# Designing a nanobody against an anti-sigma factor antagonist

The target is an anti-sigma factor antagonist from Streptomycetaceae.

Target sequence: MHTLSVAITRQHDTVVLHPRGDVDHDSAPALTGVLEELDQSWRSLAVDLSSVPFMDSAGLHALLSLERRCRDRGVPLTLTGVGEQPGRLLELVGLAEFFTVAG

Starting nanobody, numbered sequentially along the chain: QLQLQESGPGLVKPSETLSLTCTVSGGSVSSGGSLWGWIRQPPGKGLEWIGHIFGLEYTKYNPSLENRVTISVDTSKNQFSLKLSSVTAADTAVYYCARLGGIDVDHGHFNVDYRGQGTLVTVSS

Co-folded model of the target and the binder:
């Protein structure tokens, strides 16, 4: 069973998080904890979910935590590459239109 | 051990609002990742999902009821609640509060992890 890895890339003022693996109860702290490693210079956050085949409700709560932290800083959060299973999870819990989702 | 208990009036007049509260014990309603929901069973019929709340504020409701349903959480009392407005005799049912778990994404179903014993609400003049 693979643990979650989170790569970080930077595109101008945007930090992009690249989780790879399932985002669930056991792995969610690795995703949310990444923000502790960033300086304060970024002006937006993107989370690329293209390598995330599965999320549970705890993983979804982790995404809400990231969005809350971005909102507290006055910067946007965008999700990209939302796969079929995570997308259906968002719809089922009522969050499909809550997140800004790009391409 | 997580336990859920419904409370509220058993009789509601037509056109009024049905109001139920679920008290959570053995766990916290604030627990991250939890879906707190309401289901009902009209007499002689199957279970019907009413709606749920996720993350203390993000709700989704059964489309057939959504104009009339509000689900909310009171973290200070460790409770969540249901309000169903403009009731008719068709809303007579046993109402259950639940913590929802496993998800059948293909059919939009939730498995019920924990459920109360249910409370009958009769809509009658």
């Amino acid at each position: 069973m693979h643990t979650l890895s989170v790569a970080i890339t930077r595109q101008h003022d945007t930090v992009v998080l690249h989780p790879r693996g399932d985002v669930d109860h056991d792995s969610a702290p690795a995703l949310t904890g990444v923000l502790e490693e960033l300086d304060q210079s970024w002006r937006s956050l993107a989370v690329d979910l293209s390598s995330v085949p599965f999320m549970d409700s705890a993983g979804l709560h982790a995404l809400l935590s990231l969005e809350r932290r971005c909102r507290d800083r006055g910067v946007p959060l965008t999700l990209t590459g939302v796969g079929e299973q995570p997308g259906r999870l968002l719809e089922l819990v009522g969050l499909a239109e809550f997140f800004t989702v790009a391409g | 051990q997580l336990q859920l208990q419904e409370s509220g009036p058993g009789l509601v007049k037509p056109s009024e609002t049905l109001s139920l509260t679920c008290t959570v014990s053995g766990g916290s309603v604030s627990s991250g990742g939890s879906l707190w929901g309401w289901i009902r069973q009209p007499p002689g019929k199957g279970l019907e999902w009413i709606g749920h709340i996720f993350g203390l504020e993000y709700t989704k409701y059964n489309p057939s009821l959504e104009n009339r349903v509000t689900i909310s959480v009171d973290t200070s009392k460790n409770q969540f609640s249901l309000k169903l407005s403009s009731v008719t005799a068709a809303d007579t049912a046993v109402y259950y509060c639940a913590r929802l778990g496993g998800i059948d994404v293909d059919h939009g179903h939730f498995n019920v992890d924990y459920r109360g014993q249910g409370t009958l609400v009769t809509v009658s003049s």

All structures and binding changes here are computed predictions rather than measurements.

## The CDR3 and CDR1 loops

Problem, round 1: What happens to affinity when D to H at position 106 is introduced into the binder?

Solution: Predicted affinity holds steady. In CDR3, D106 forms a salt bridge with target R88, while histidine finds no lasting contact, so the charge pair seems dispensable. The starting design remains the baseline.

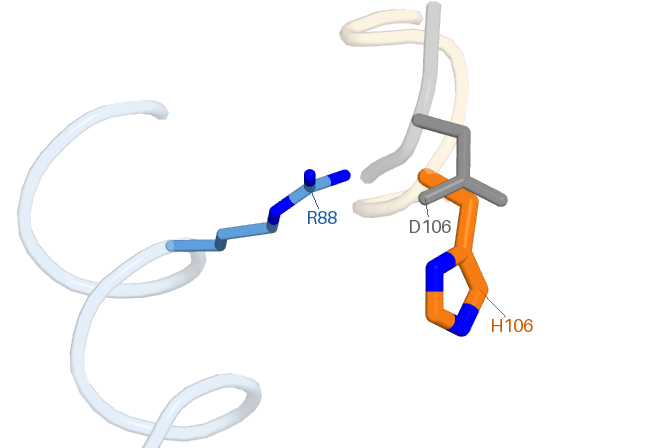
D to H at position 106 near target R88, with the old side chain gray, the new one orange and the target blue. Throughout, dashed lines are the polar contacts of just the one model drawn; the text follows the consensus of the predictions, so the two can differ.

Problem, round 2: If the baseline acquires G to A at position 32, which way does binding move?

Solution: Probably nowhere; the prediction is flat. The added methyl in CDR1 rests against target H61, which glycine only grazes. The baseline stays.

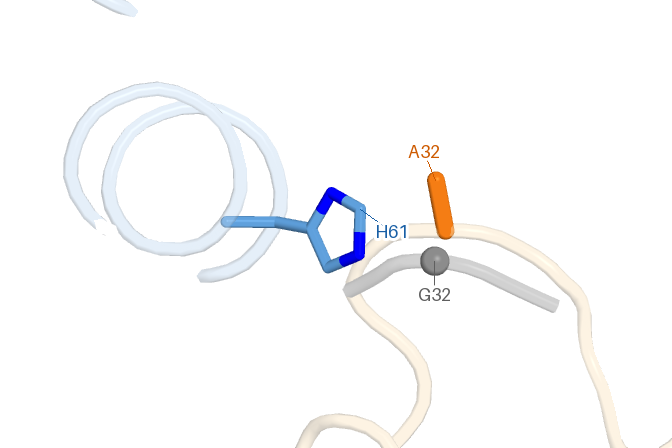
G to A at position 32, near target H61.

Problem, round 3: Is G to L at position 108 a mutation I'd regret ordering?

Solution: Not really; modelled binding is about the same. This CDR3 position trades a faint touch on target L92 for packing against target R88, while binder F54 loses target V93. Gain and loss may cancel, and the mutation is not kept.

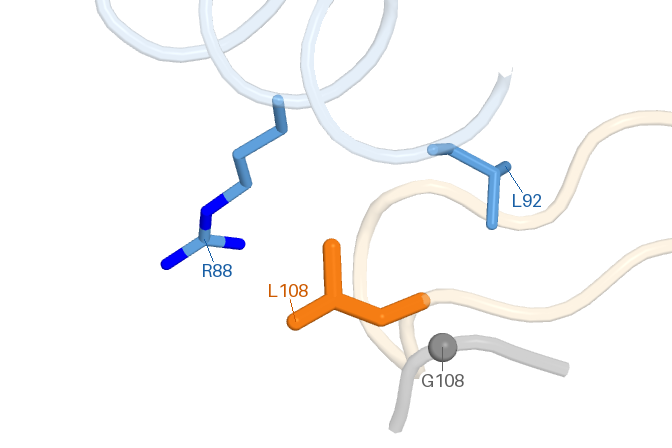
G to L at position 108, near target R88 and L92.

Problem, round 4: Is G to L at both positions 33 and 108 predicted to strengthen or weaken binding?

Solution: It is predicted to weaken it, and both mutations are dropped. The binder cannot be placed reliably, so its new contacts are unknown. Since the mutation at 108 is neutral alone, suspicion falls on position 33 or the combination. G33 in CDR1 makes a backbone hydrogen bond to target S57, a close approach that a side chain might obstruct.

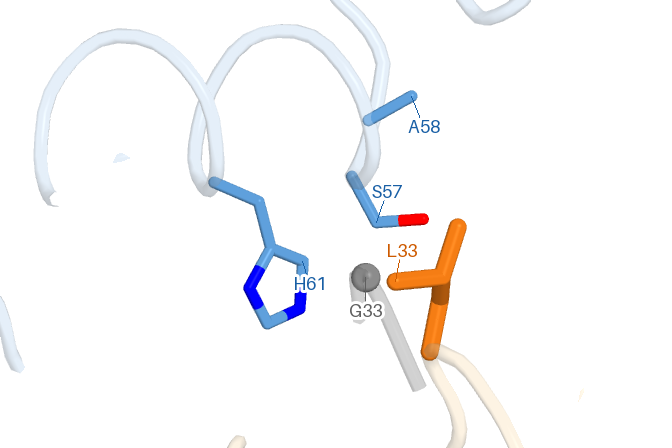
G to L at position 33, near target S57, A58 and H61.

## The hydrophobic patch and the helix around target R88

Problem, round 5: What happens to affinity with Y to F at position 58 and D to F at position 106?

Solution: Predicted affinity rises, and this becomes the baseline. F58 in CDR2 keeps tyrosine's hydrophobic partners, target L64, L95 and F98. F106 gives up the salt bridge to lie against target E84, Q85 and R88, whose carbon stretches can support a ring despite their polar tips. Binder K60 loses target V93. The broader contact at 106 may help, but neither mutation is tested alone.

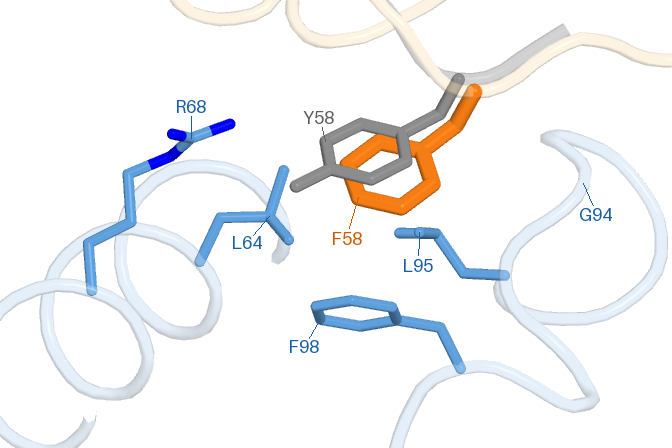
Y to F at position 58, near target L64, R68, G94, L95 and F98.

Problem, round 6: Suppose the baseline acquires H to L at position 52. Where does binding go?

Solution: It is expected to stay level. In this baseline, H52 of CDR2 hydrogen-bonds to the backbone of target L92 and touches target V93. Leucine does neither, though binder L35 gains target S57. The hydrogen bond appears nonessential, and the baseline is unchanged.

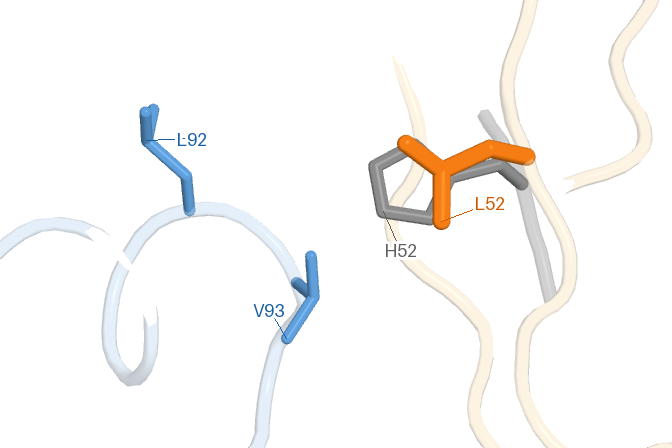
H to L at position 52, near target L92 and V93.

Problem, round 7: Would I regret ordering G to P at position 32 with F to V at position 110?

Solution: Probably; predicted binding gets worse, so neither is kept. Proline meets target H61, but the short valine in CDR3 hardly reaches target L92, which F110 covers. Binder K60 picks up that leucine, while binder F106 loses target E84 and R88. Thinner CDR3 packing could be responsible, as could proline's rigid backbone.

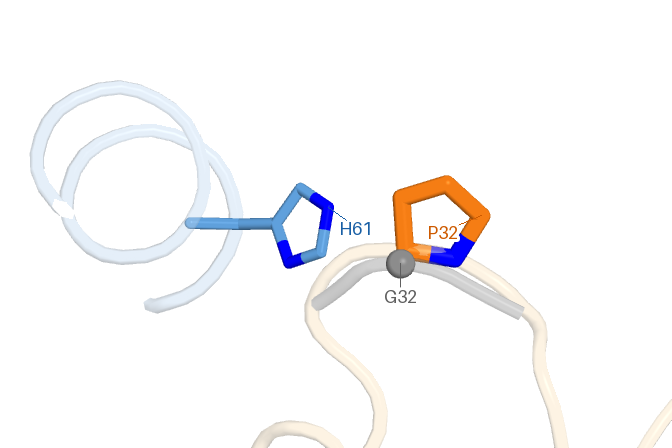
G to P at position 32, near target H61.

Problem, round 8: Should H to I at position 52 with V to I at position 105 strengthen or weaken binding?

Solution: The pair is predicted to weaken it greatly and is discarded. In the baseline, H52 meets target L92 and V93, and V105 of CDR3 nestles against target R88, L89 and L92. No trustworthy arrangement emerges for the variant. Isoleucine's branching at 52 or extra bulk at 105 might fit poorly.

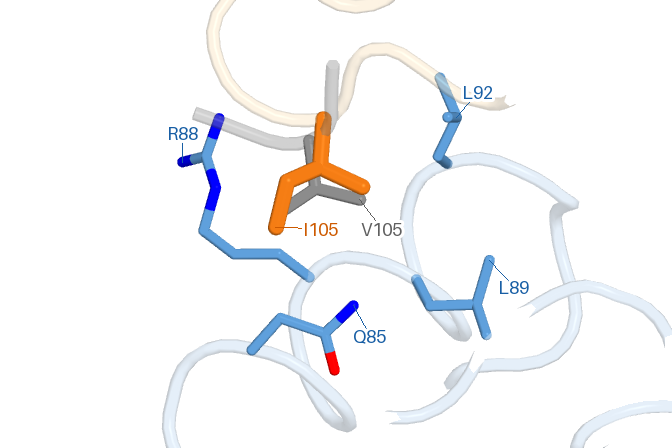
V to I at position 105, near target Q85, R88, L89 and L92.

Problem, round 9: What does L to F at position 35 do to affinity?

Solution: Computed affinity falls, so L35 stays in CDR1. The ring keeps target V93 and adds target S57, but binder H52 loses its hydrogen bond and binder F54 loses target V93. The larger residue may be displacing its neighbours.

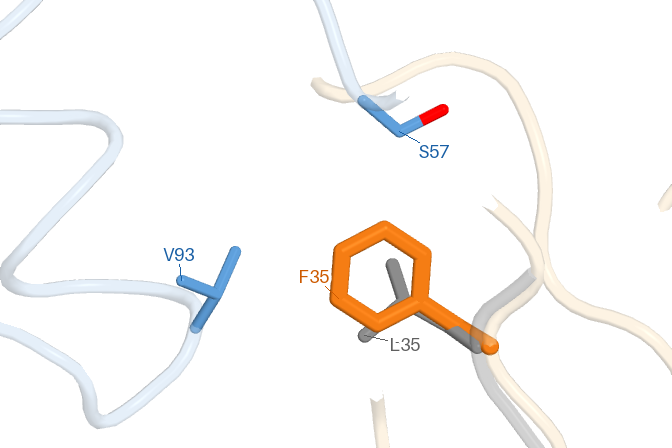
L to F at position 35, near target S57 and V93.

Problem, round 10: If the baseline takes on H to A at position 52, which way does binding move?

Solution: Sharply downward, according to the prediction, so H52 stays. The alanine variant has no dependable placement. Leucine is tolerated without histidine's contacts to target L92 and V93, which suggests that this position needs suitably shaped bulk, perhaps to support nearby binder residues.

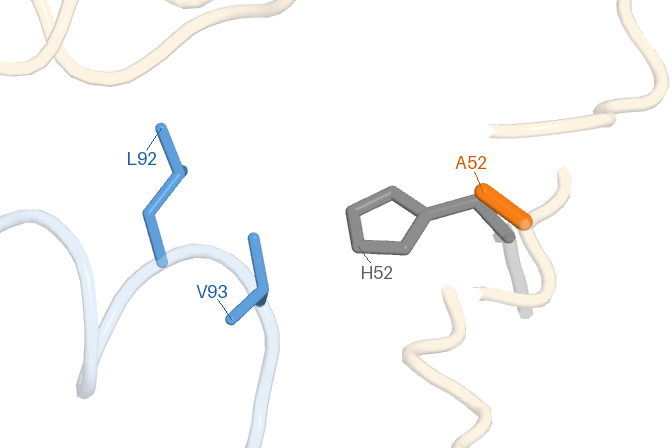
H to A at position 52, near target L92 and V93.

## CDR2 and CDR3 along the target helices

Problem, round 11: Is E to S at position 57 an order I'd regret?

Solution: Not really; predicted binding is much the same, and the baseline stands. E57 in CDR2 forms a salt bridge with target R68, and serine makes no stable contact. Such charge pairs often contribute little when water competes for them, which may apply here.

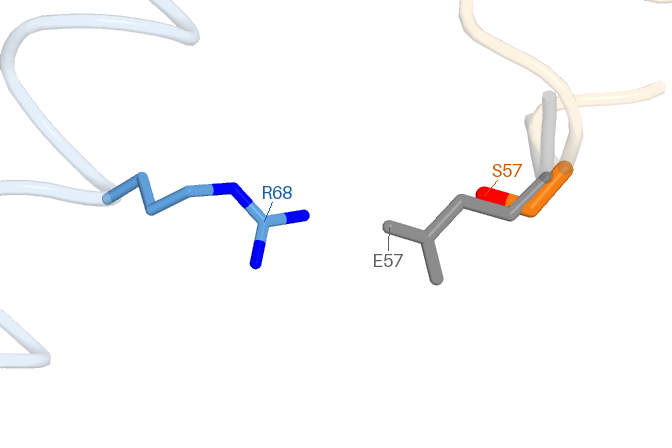
E to S at position 57, near target R68.

Problem, round 12: Is F to T at position 54 with F to Y at position 106 expected to strengthen or weaken binding?

Solution: It is expected to weaken it severely, and neither mutation is retained. F54 in CDR2 spans target S57, L60, H61, L64, V93 and L95, a largely hydrophobic surface that small, polar threonine is unlikely to cover. However, the variant's placement is uncertain, and the new hydroxyl at 106, where the baseline meets target E84, Q85 and R88, could also matter.

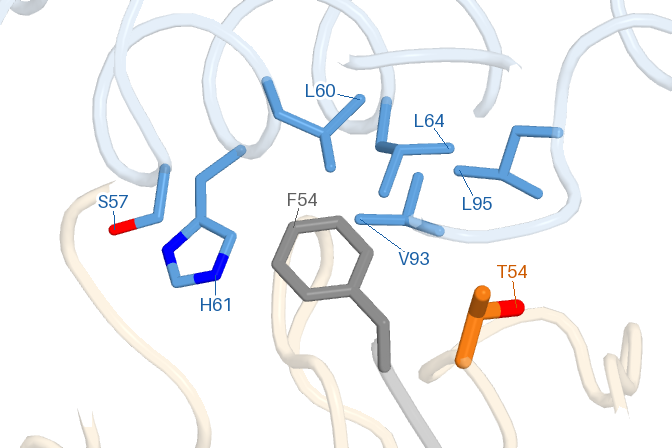
F to T at position 54, near target S57, L60, H61, L64, V93 and L95.

Problem, round 13: How does affinity respond to V to F at position 105?

Solution: Modelled affinity falls, and V105 remains. Phenylalanine keeps valine's partners and adds target Q85, but binder F106 loses target E84 and R88. The adjacent rings may compete for the same stretch of helix.

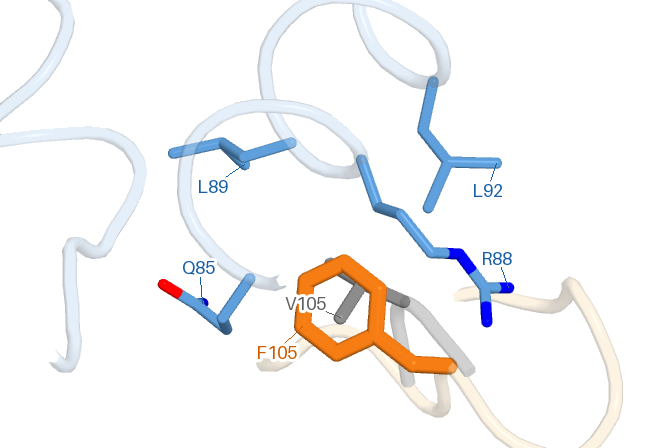
V to F at position 105, near target Q85, R88, L89 and L92.

Problem, round 14: If the baseline acquires F to W at position 106, where does binding head?

Solution: Upward, the prediction says, and W106 joins the baseline. Tryptophan meets the same target E84, Q85 and R88, so the partners alone do not explain the gain. Its larger ring system may cover them more fully.

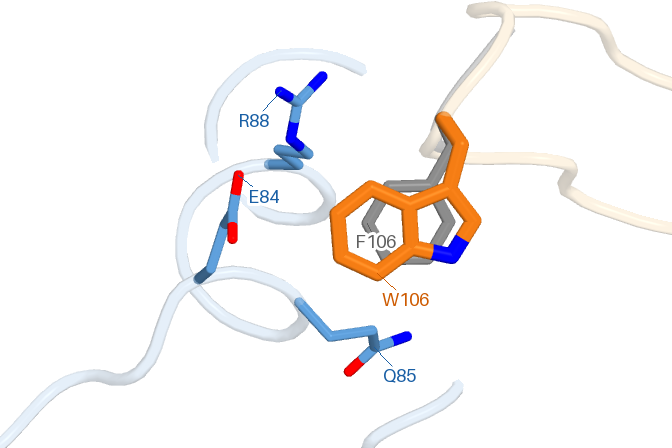
F to W at position 106, near target E84, Q85 and R88.

Problem, round 15: Would I be sorry to order F to L at position 58 with D to P at position 104?

Solution: Probably; computed binding is far worse, and both are set aside. No convincing complex forms in the prediction. Leucine may cover target L64, L95 and F98 less well than a ring. Binder D104 only brushes target L92, but proline there could distort CDR3. The two effects cannot be separated.

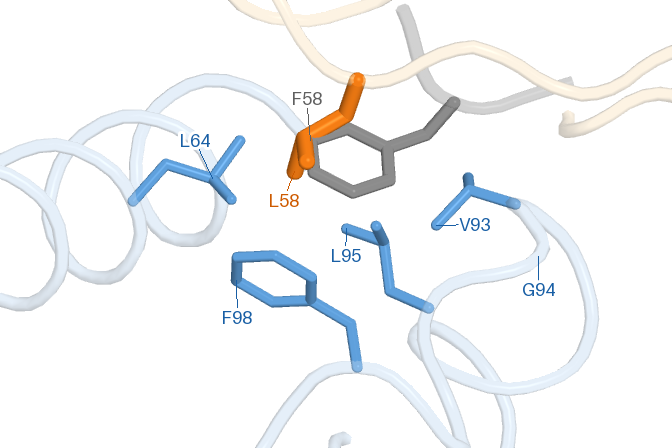
F to L at position 58, near target L64, V93, G94, L95 and F98.

Problem, round 16: Is G to E at position 55 predicted to strengthen or weaken binding?

Solution: It is predicted to strengthen it, and E55 enters the baseline. Glycine at this CDR2 position has no consistent partner. Glutamate hydrogen-bonds to target H61 and lies against both it and target L64, apparently outweighing binder F54's lost contact with that histidine.

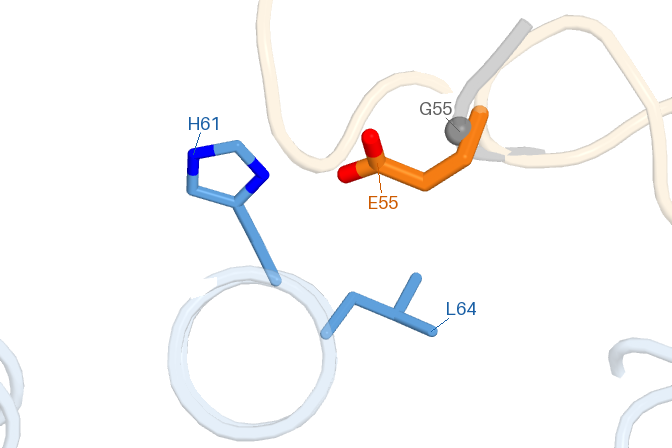
G to E at position 55, near target H61 and L64.

Problem, round 17: What happens to affinity with G to P at position 32 and G to R at position 101?

Solution: Predicted affinity falls steeply, so the baseline holds. Proline again presses against target H61, position 101 in CDR3 has no firm target contact before or after, and binder L35 loses target V93. Replacing either glycine could reshape a loop. Both variants with P32 fare worse, but it is never tried alone.

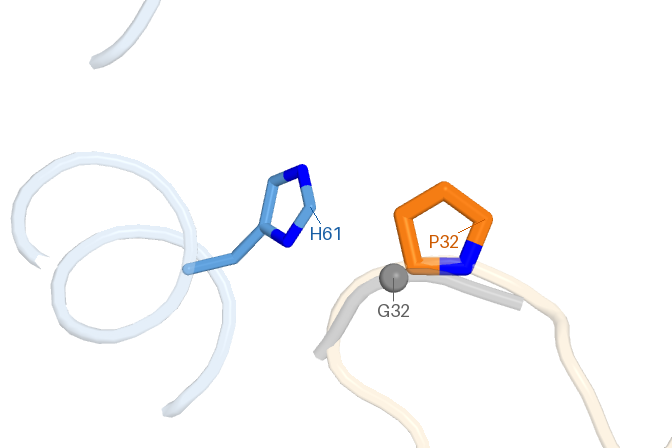
G to P at position 32, near target H61.

## The whole interface

The best design carries Y to F at position 58, D to W at position 106 and G to E at position 55. It is predicted to bind far better than the start, with moderate confidence in the modelled interface.

Final sequence: QLQLQESGPGLVKPSETLSLTCTVSGGSVSSGGSLWGWIRQPPGKGLEWIGHIFELEFTKYNPSLENRVTISVDTSKNQFSLKLSSVTAADTAVYYCARLGGIDVWHGHFNVDYRGQGTLVTVSS

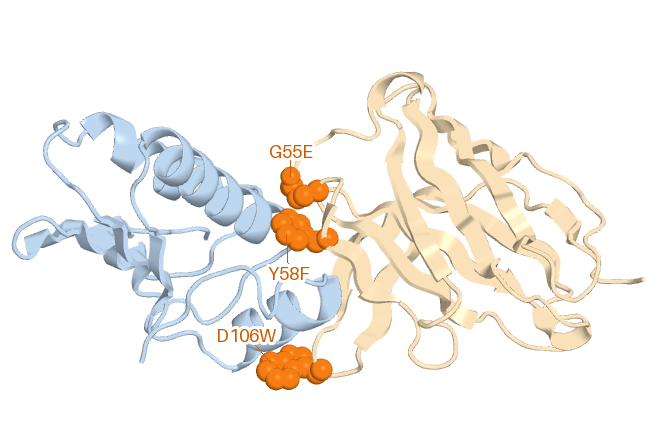
The final complex, with the target pale blue, the binder pale orange and side chains that differ from the start as orange spheres.

The predictions favor a binder with aromatic rings at 54 and 58 over the hydrophobic patch around target L64 and L95, and glutamate at 55 reaching target H61. In CDR3, they favor a broad aromatic at 106 against target E84, Q85 and R88, beside a compact valine at 105. Hydrophobic I103 and F110 cover target L89 and L92. The best design also keeps G33 by target S57, L35 on target V93, K60 paired with target E91, and a medium-sized residue at 52.

The predictions discourage phenylalanine at 35 or 105 and alanine at 52. Less certainly, because the mutations come in pairs, they caution against shrinking 54, 58 or 110, enlarging 33 or 101, and placing proline at 32 or 104. The salt bridges to target R68 and R88 appear expendable, while a new contact that disturbs its neighbours can cost more than it brings.